# A nanobody against Immunity protein 50

A methionine at the very start of the target chain was the most distinctive residue of this site on Immunity protein 50 from Thermoactinomycetaceae.

Target sequence: MDYLEMKGLIRSLDYIFDIHFHIDMPYQGLHDPETTPIVDLKGLFLEENRKYEAHIRFIGVGGFYINGFWHGNSPTLDLIDRGEEGWEQRYELDDVEGDIQLYCDKVEVISVKESEILIEKGIIDTKQ

Starting nanobody: EVQLVESGGGLVQAGGSLRLSCVASGIDVETNHSAWYRQPPGNERDWVATIFEDFKLKADSVKGRFTVSRDNAKNTLYLQMNSLEPEDTATYYCWDNDNNIWGQGTLVTVSS

Predicted complex (target, then binder):
């Protein structure tokens, strides 16, 4: 996917159901520059009354922040290309509510598939 | 050789409808990652809609008004445009991601 398609996909996400932060450390050398912070994000979107599940990977992550996710709020996400602004990290994942934030070097769409996740009320009830 | 040929553009009144076609050769539209882009006069090319595998994706500006589809028997992609607005005026391009091939474009003009 190109940047504009990825931006469109991210902006269409109605619900985030999985966020996984990990550091890719393939070697344990003395001066190993290969440590790479990675955030994997899984979310849902609707298209023509069908649910889709998107898996998006953010690579070279900095400034990772997550807040308020416990209330099951649907984020309003956008992907912003900061490369023309002279920033060290090219991309920003922005959330209008300020609940999710990161910067990264690269964005990859790992998969998009029809979702089997059932949302009985359209919003997951976190009180159970 | 891979080719994409758009058609169906024209002059239409605001609130009207048009159906754009993109006839593909040298590829199968059934399996390809395909998209519609548009370039308004004097502006950058902008993404409109994508069809890939089991999903469709649309820009916010056209959501609820435009529908992307394909006819595998005719090897053709479609863009159905309803409730057209003057800001939809642009040259519309079909794109194949797998080969990075663009069509020549078809002009859509929406008058107020």
């Amino acid at each position: 996917m190109d940047y504009l398609e990825m931006k469109g996909l991210i902006r269409s996400l109605d619900y985030i159901f999985d966020i996984h932060f990990h550091i890719d450390m393939p070697y344990q050398g003395l001066h190993d520059p290969e440590t790479t912070p990675i955030v994997d994000l899984k979310g849902l979107f609707l298209e023509e009354n069908r649910k889709y599940e998107a898996h998006i990977r953010f690579i070279g992550v900095g400034g990772f922040y997550i807040n308020g996710f416990w209330h099951g709020n649907s984020p309003t996400l956008d992907l912003i290309d900061r490369g023309e602004e002279g920033w060290e990290q090219r991309y920003e994942l922005d959330d209008v509510e300020g609940d999710i934030q990161l910067y990264c070097d690269k964005v990859e769409v790992i998969s998009v598939k029809e979702s089997e996740i059932l949302i009985e009320k359209g919003i997951i009830d976190t009180k159970q | 050789e891979v080719q994409l040929v758009e058609s169906g553009g024209g002059l239409v009144q605001a609130g009207g409808s048009l159906r754009l076609s993109c006839v593909a050769s040298g590829i199968d539209v059934e399996t390809n990652h395909s998209a519609w882009y548009r370039q308004p006069p004097g502006n950058e090319r902008d993404w409109v809609a994508t069809i890939f595998e089991d999903f469709k994706l649309k820009a916010d500006s056209v959501k609820g008004r435009f529908t992307v589809s394909r006819d595998n028997a005719k090897n053709t992609l479609y863009l159905q445009m309803n409730s057209l607005e003057p800001e939809d005026t642009a040259t519309y391009y079909c794109w194949d991601n797998d080969n990075n091939i663009w069509g020549q474009g078809t002009l859509v003009t929406v008058s107020s």

Numbering runs sequentially along each chain and follows no antibody scheme. The site comprised target M1 and D2, a helical face (L4, E5, G8, L9, R11, S12), strand residues F45, L46, E47, Y52 and V112, and loop residue E48. The starting nanobody met it through CDR2, with H33 of CDR1 and framework residues Y37, W47 and D60 alongside.

All structures and binding effects here came from computer prediction, and none was measured. A script made each mutant from the best design so far, called the parent, and every swap was in the nanobody.

## 1. T50→P

T50→P replaced a CDR2 threonine that hydrogen-bonded to target E5. The swap was predicted to be severely damaging, and the starting design remained the parent. No reliable binding arrangement emerged. Proline lacks both the hydroxyl and a backbone NH, so it may have cost the bond and distorted the local backbone.

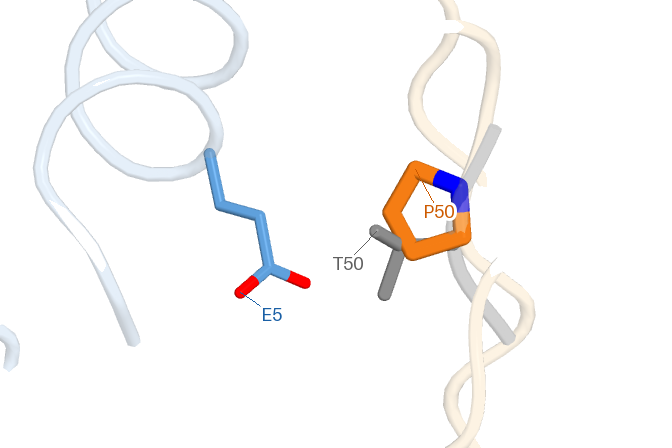
T50→P overlaid on the parent's pose near target E5, with the old side chain gray, the new one orange and the target blue. Each close-up shows one of several predicted models, with close polar atoms joined by dashes; the text goes by what most predictions agree on, which may be fewer bonds.

## 2. F52→N

F52→N changed a CDR2 phenylalanine that had no persistent contact with the target. The mutant was predicted to bind more tightly and became the parent. N52 made no lasting contact either, and the backbone hydrogen bond between binder D54 and target Y52 disappeared, so the contacts did not explain the gain.

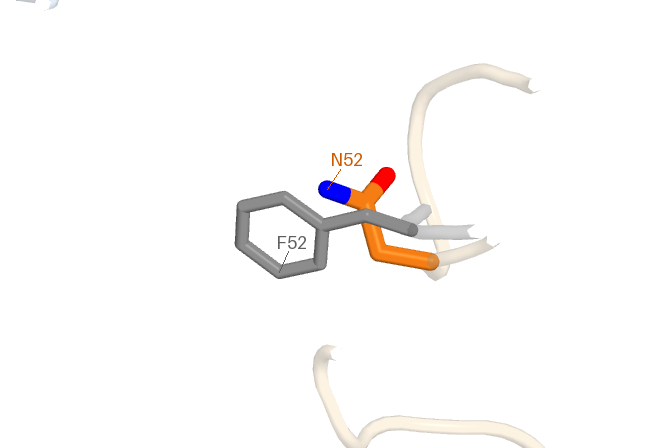
F52→N, with no target residue near enough to be drawn.

## 3. K56→E

K56→E reversed the charge of a CDR2 lysine that formed a salt bridge with target E48. It was predicted to be strongly deleterious and was dropped. The mutant could not be placed on the target with confidence, probably because an attraction to E48 had become a repulsion.

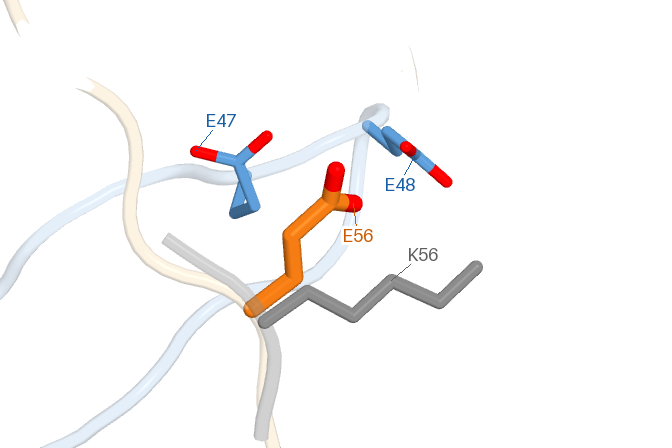
K56→E overlaid on the parent's pose, beside target E47 and E48.

## 4. K58→Y

K58→Y put an aromatic ring in place of a CDR2 lysine that, in this parent, formed salt bridges with target E47 and E48. The mutant was predicted to bind far more weakly, and the parent stood. Its position on the target was uncertain. Tyrosine is uncharged and presumably could not replace the lysine's attraction to the glutamates.

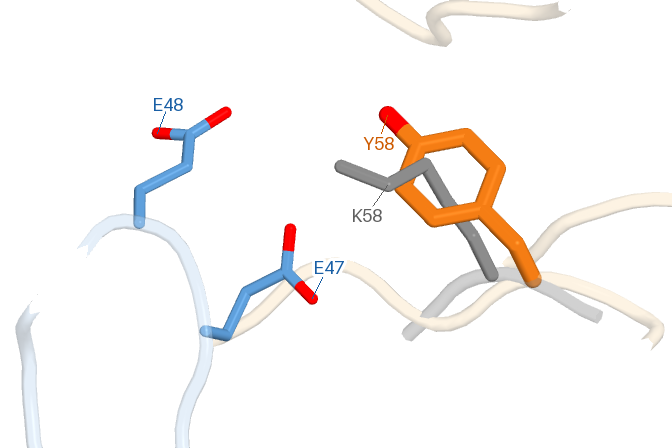
K58→Y beside target E47 and E48.

## 5. K58→R

K58→R exchanged the same lysine, paired with target E47 and E48, for arginine. This swap was predicted to be beneficial and was carried forward. R58 formed a salt bridge with E47 alone. Arginine keeps the positive charge, and its flat guanidinium group may have met that carboxylate with better hydrogen-bond geometry.

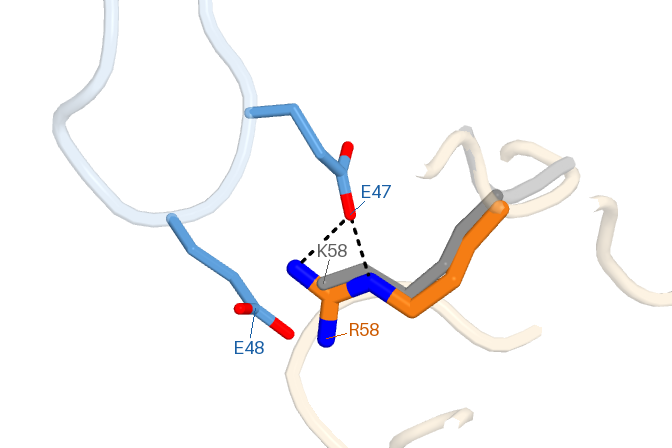
K58→R beside target E47 and E48.

## 6. R58→E

R58→E put an acid where the arginine paired with target E47. The change was predicted to be highly damaging, so R58 stayed. No dependable complex was obtained. As at binder position 56, a negative charge was likely repelled by the target's adjacent glutamates.

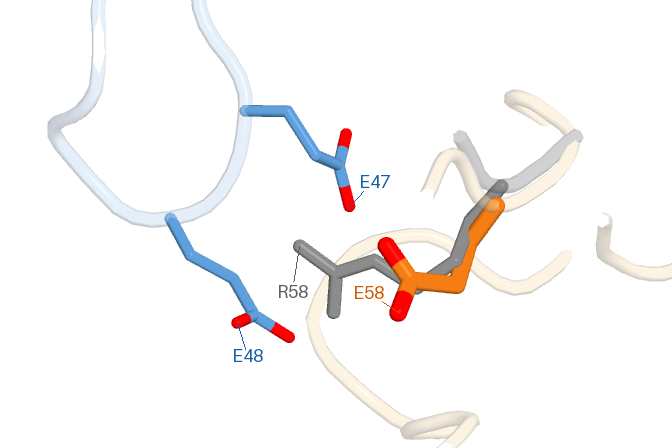
R58→E overlaid on the parent's pose, with target E47 and E48.

## 7. F55→W and N100→E

F55→W enlarged a CDR2 ring that rested against target Y52 and V112, while N100→E altered a CDR3 residue with no regular target contact. Together they were predicted to be advantageous, and both entered the parent.

W55 kept the old partners and also reached target M1, whereas E100 made no stable contact. Elsewhere, binder H33 and T50 gained packing against target E5, and binder L57 against target S12, while binder W95 lost its contact with target D2. The larger indole plausibly covered the hydrophobic patch better, but neither swap was tested alone, so neither could be credited.

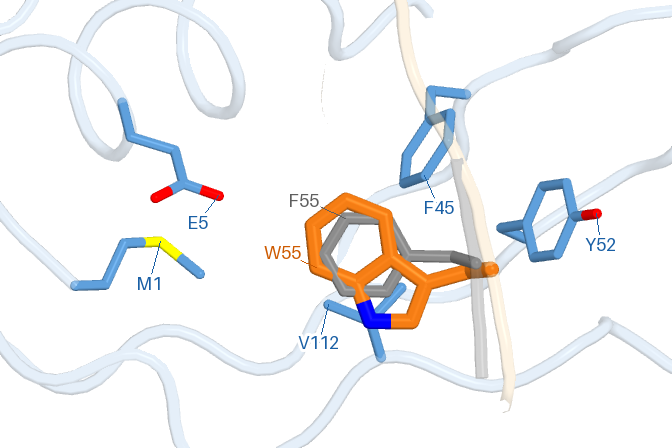
F55→W among target M1, E5, F45, Y52 and V112.

## 8. R58→Y and N97→T

R58→Y replaced the arginine bridging to target E47, and N97→T replaced a CDR3 asparagine hydrogen-bonded to the backbone of target M1. The mutant was predicted to bind much more weakly, and neither swap was kept.

The nanobody shifted on the target. Y58 lay against E47 without a salt bridge, T97 only grazed target M1 and E5, and binder L57 lost touch with target S12. Losing either polar interaction could have contributed.

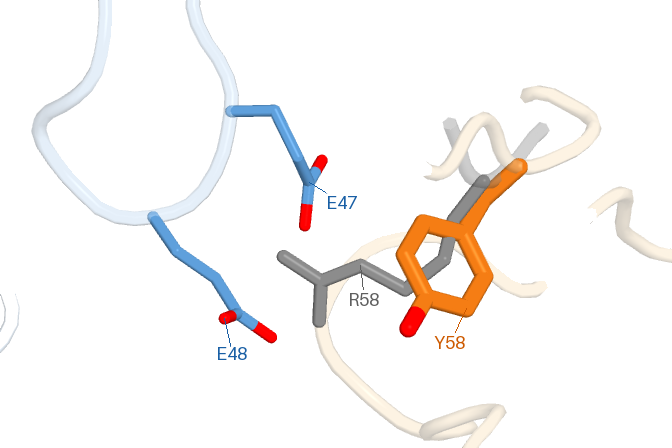
R58→Y beside target E47 and E48.

## 9. K56→A

K56→A trimmed the lysine paired with target E48 to a methyl group. The swap was predicted to be very deleterious and was discarded. The model found no convincing placement. Because alanine brings no repelling charge, the result suggested that the lysine itself was valuable, probably for its salt bridge.

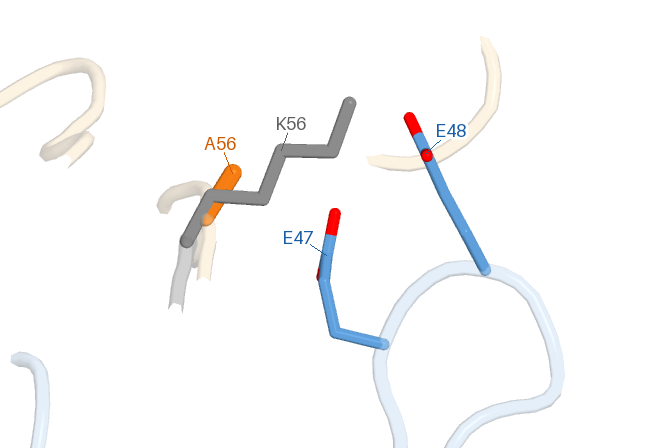
K56→A overlaid on the parent's pose, near target E47 and E48.

## 10. R58→Y

R58→Y, now on its own, replaced the salt-bridge partner of target E47. It was predicted to be severely damaging, leaving the parent unchanged. No clear binding mode was found. This swap was thus sufficient for a large predicted loss without N97→T, and all the variants at position 58 fitted a need for positive charge.

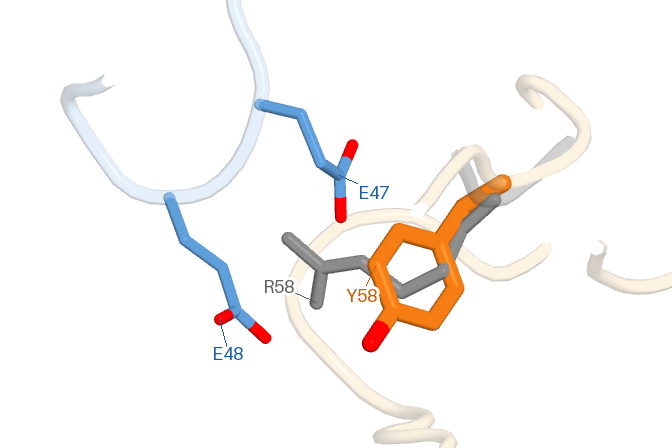
R58→Y overlaid on the parent's pose, with target E47 and E48.

## 11. T50→R and N97→Q

T50→R replaced the threonine that touched and hydrogen-bonded to target E5, and N97→Q lengthened the amide bonded to the backbone of target M1. The pair was predicted to be strongly deleterious and was not retained. The complex was too uncertain for contacts to be read. Arginine may have been too bulky despite its complementary charge, or glutamine may have overshot its partner, but the effects could not be separated.

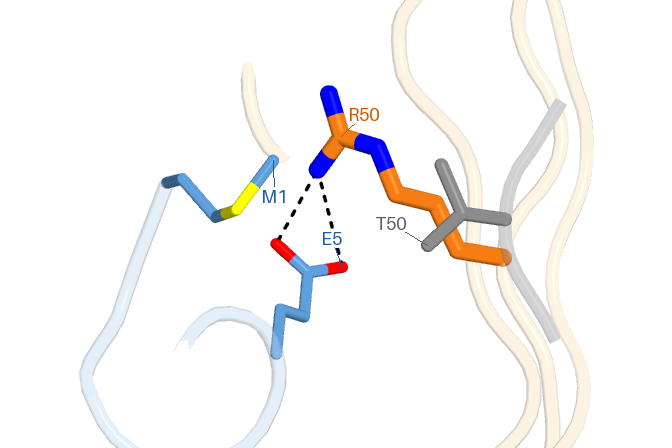
T50→R near target M1 and E5.

## 12. L57→P

L57→P changed a CDR2 leucine nestled against target L9, S12 and F45, where helix met strand. The mutant was predicted to bind far more weakly and was set aside. It had no well-defined position on the target. Proline probably gave up hydrophobic reach and may have bent the backbone between binder K56 and R58.

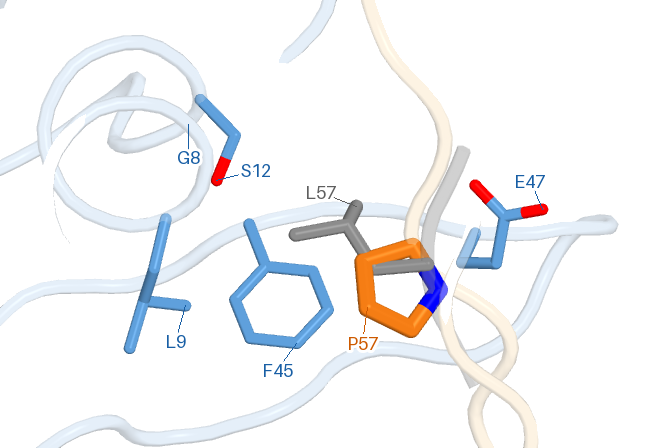
L57→P overlaid on the parent's pose, among target G8, L9, S12, F45 and E47.

## 13. L57→Y

L57→Y offered a larger side chain where leucine touched target L9, S12 and F45. This was predicted to be highly damaging, and leucine remained. No trustworthy arrangement resulted. A rigid ring with a polar tip may not have fitted the space between helix and strand.

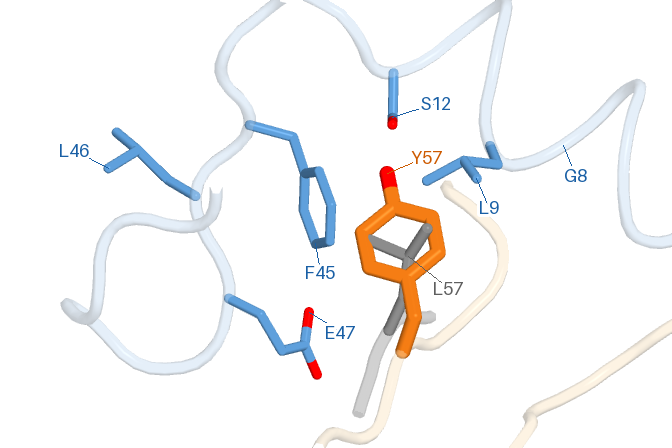
L57→Y among target G8, L9, S12, F45, L46 and E47.

## 14. L57→M

L57→M substituted an unbranched hydrophobe of similar size for the leucine against target L9, S12 and F45. The swap was predicted to be strongly deleterious and was rejected. M57 still touched L9 and F45 but not S12, and binder R58 gained a backbone hydrogen bond to target E47. These modest changes hardly explained so large a loss, though flexible methionine may have fitted less snugly.

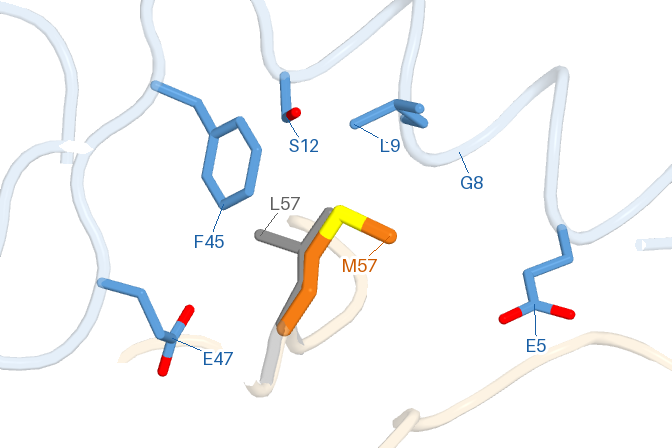
L57→M among target E5, G8, L9, S12, F45 and E47.

## 15. N97→Y

N97→Y replaced the asparagine that hydrogen-bonded to the backbone of target M1. The mutant was predicted to bind much more weakly, so the parent was kept. Y97 lay against target D2 and E5 and hydrogen-bonded to E5, but the nanobody moved and binder Y37 lost its packing with D2. The ring seemingly made its new contacts at the expense of the wider fit.

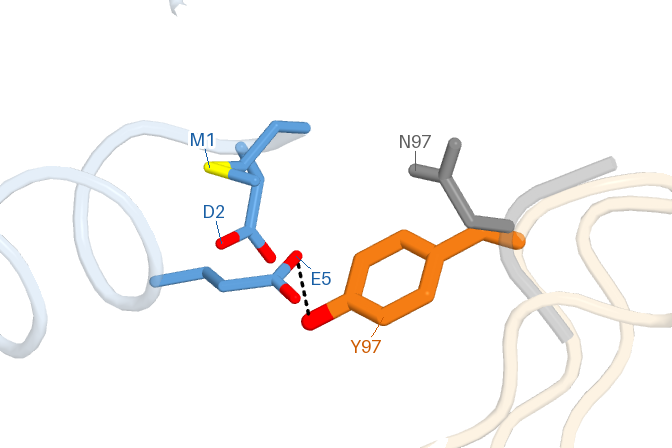
N97→Y near target M1, D2 and E5.

## 16. L57→V

L57→V shortened the side chain that met target L9, S12 and F45. It was predicted to be severely damaging and was not adopted. The mutant could not be positioned reliably. Valine, branching closer to the backbone, probably fell short of the patch. With the proline, tyrosine and methionine results, this pointed to a need for leucine's particular shape.

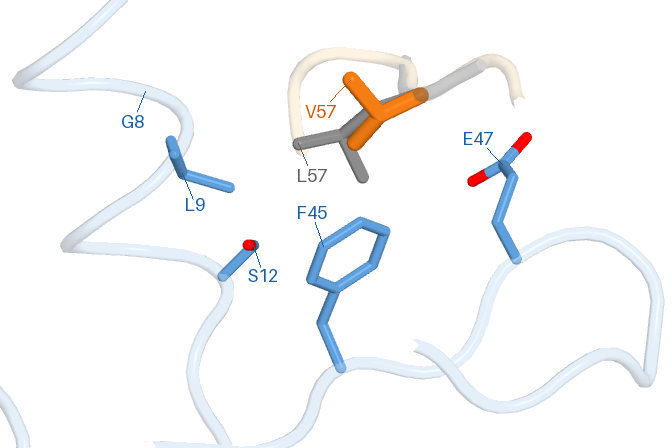
L57→V overlaid on the parent's pose, among target G8, L9, S12, F45 and E47.

## The resulting design

The best design was mutant 7, which carried F52→N, F55→W, K58→R and N100→E. It was predicted to bind far more tightly than the starting nanobody, although confidence in its modelled interface was only moderate.

Final sequence: EVQLVESGGGLVQAGGSLRLSCVASGIDVETNHSAWYRQPPGNERDWVATINEDWKLRADSVKGRFTVSRDNAKNTLYLQMNSLEPEDTATYYCWDNDNEIWGQGTLVTVSS

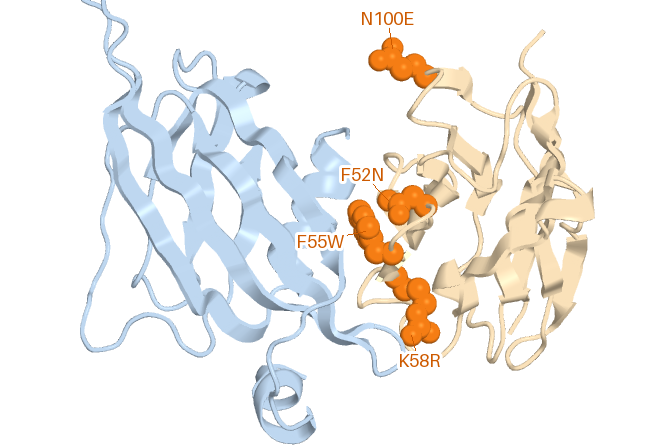
The whole final complex, with the target pale blue, the nanobody pale orange and side chains that differ from the start as orange spheres.

## What the predictions favored

The predictions favored a CDR2 stretch of alternating hydrophobic and basic side chains. Binder W55 covered target M1, Y52 and V112, although its benefit was seen only together with N100→E. Binder K56 paired with target E48, L57 fitted against target L9, S12 and F45, and position 58 paired with target E47, with arginine preferred to lysine. Asparagine was favored over phenylalanine at binder position 52, for no evident reason.

Near the target's N-terminus, compact polar residues were preferred: binder T50 bonded to target E5, and N97 to the backbone of M1. Other contacts were never varied: binder H33 with target E5, Y37 with D2 and L4, W47 with L4, E5 and G8, and K63 with the backbone of L46.

The predictions argued against removing or reversing the positive charge at binder position 56 or 58, proline at 50, a bulky ring at 97, and even conservative replacements for L57.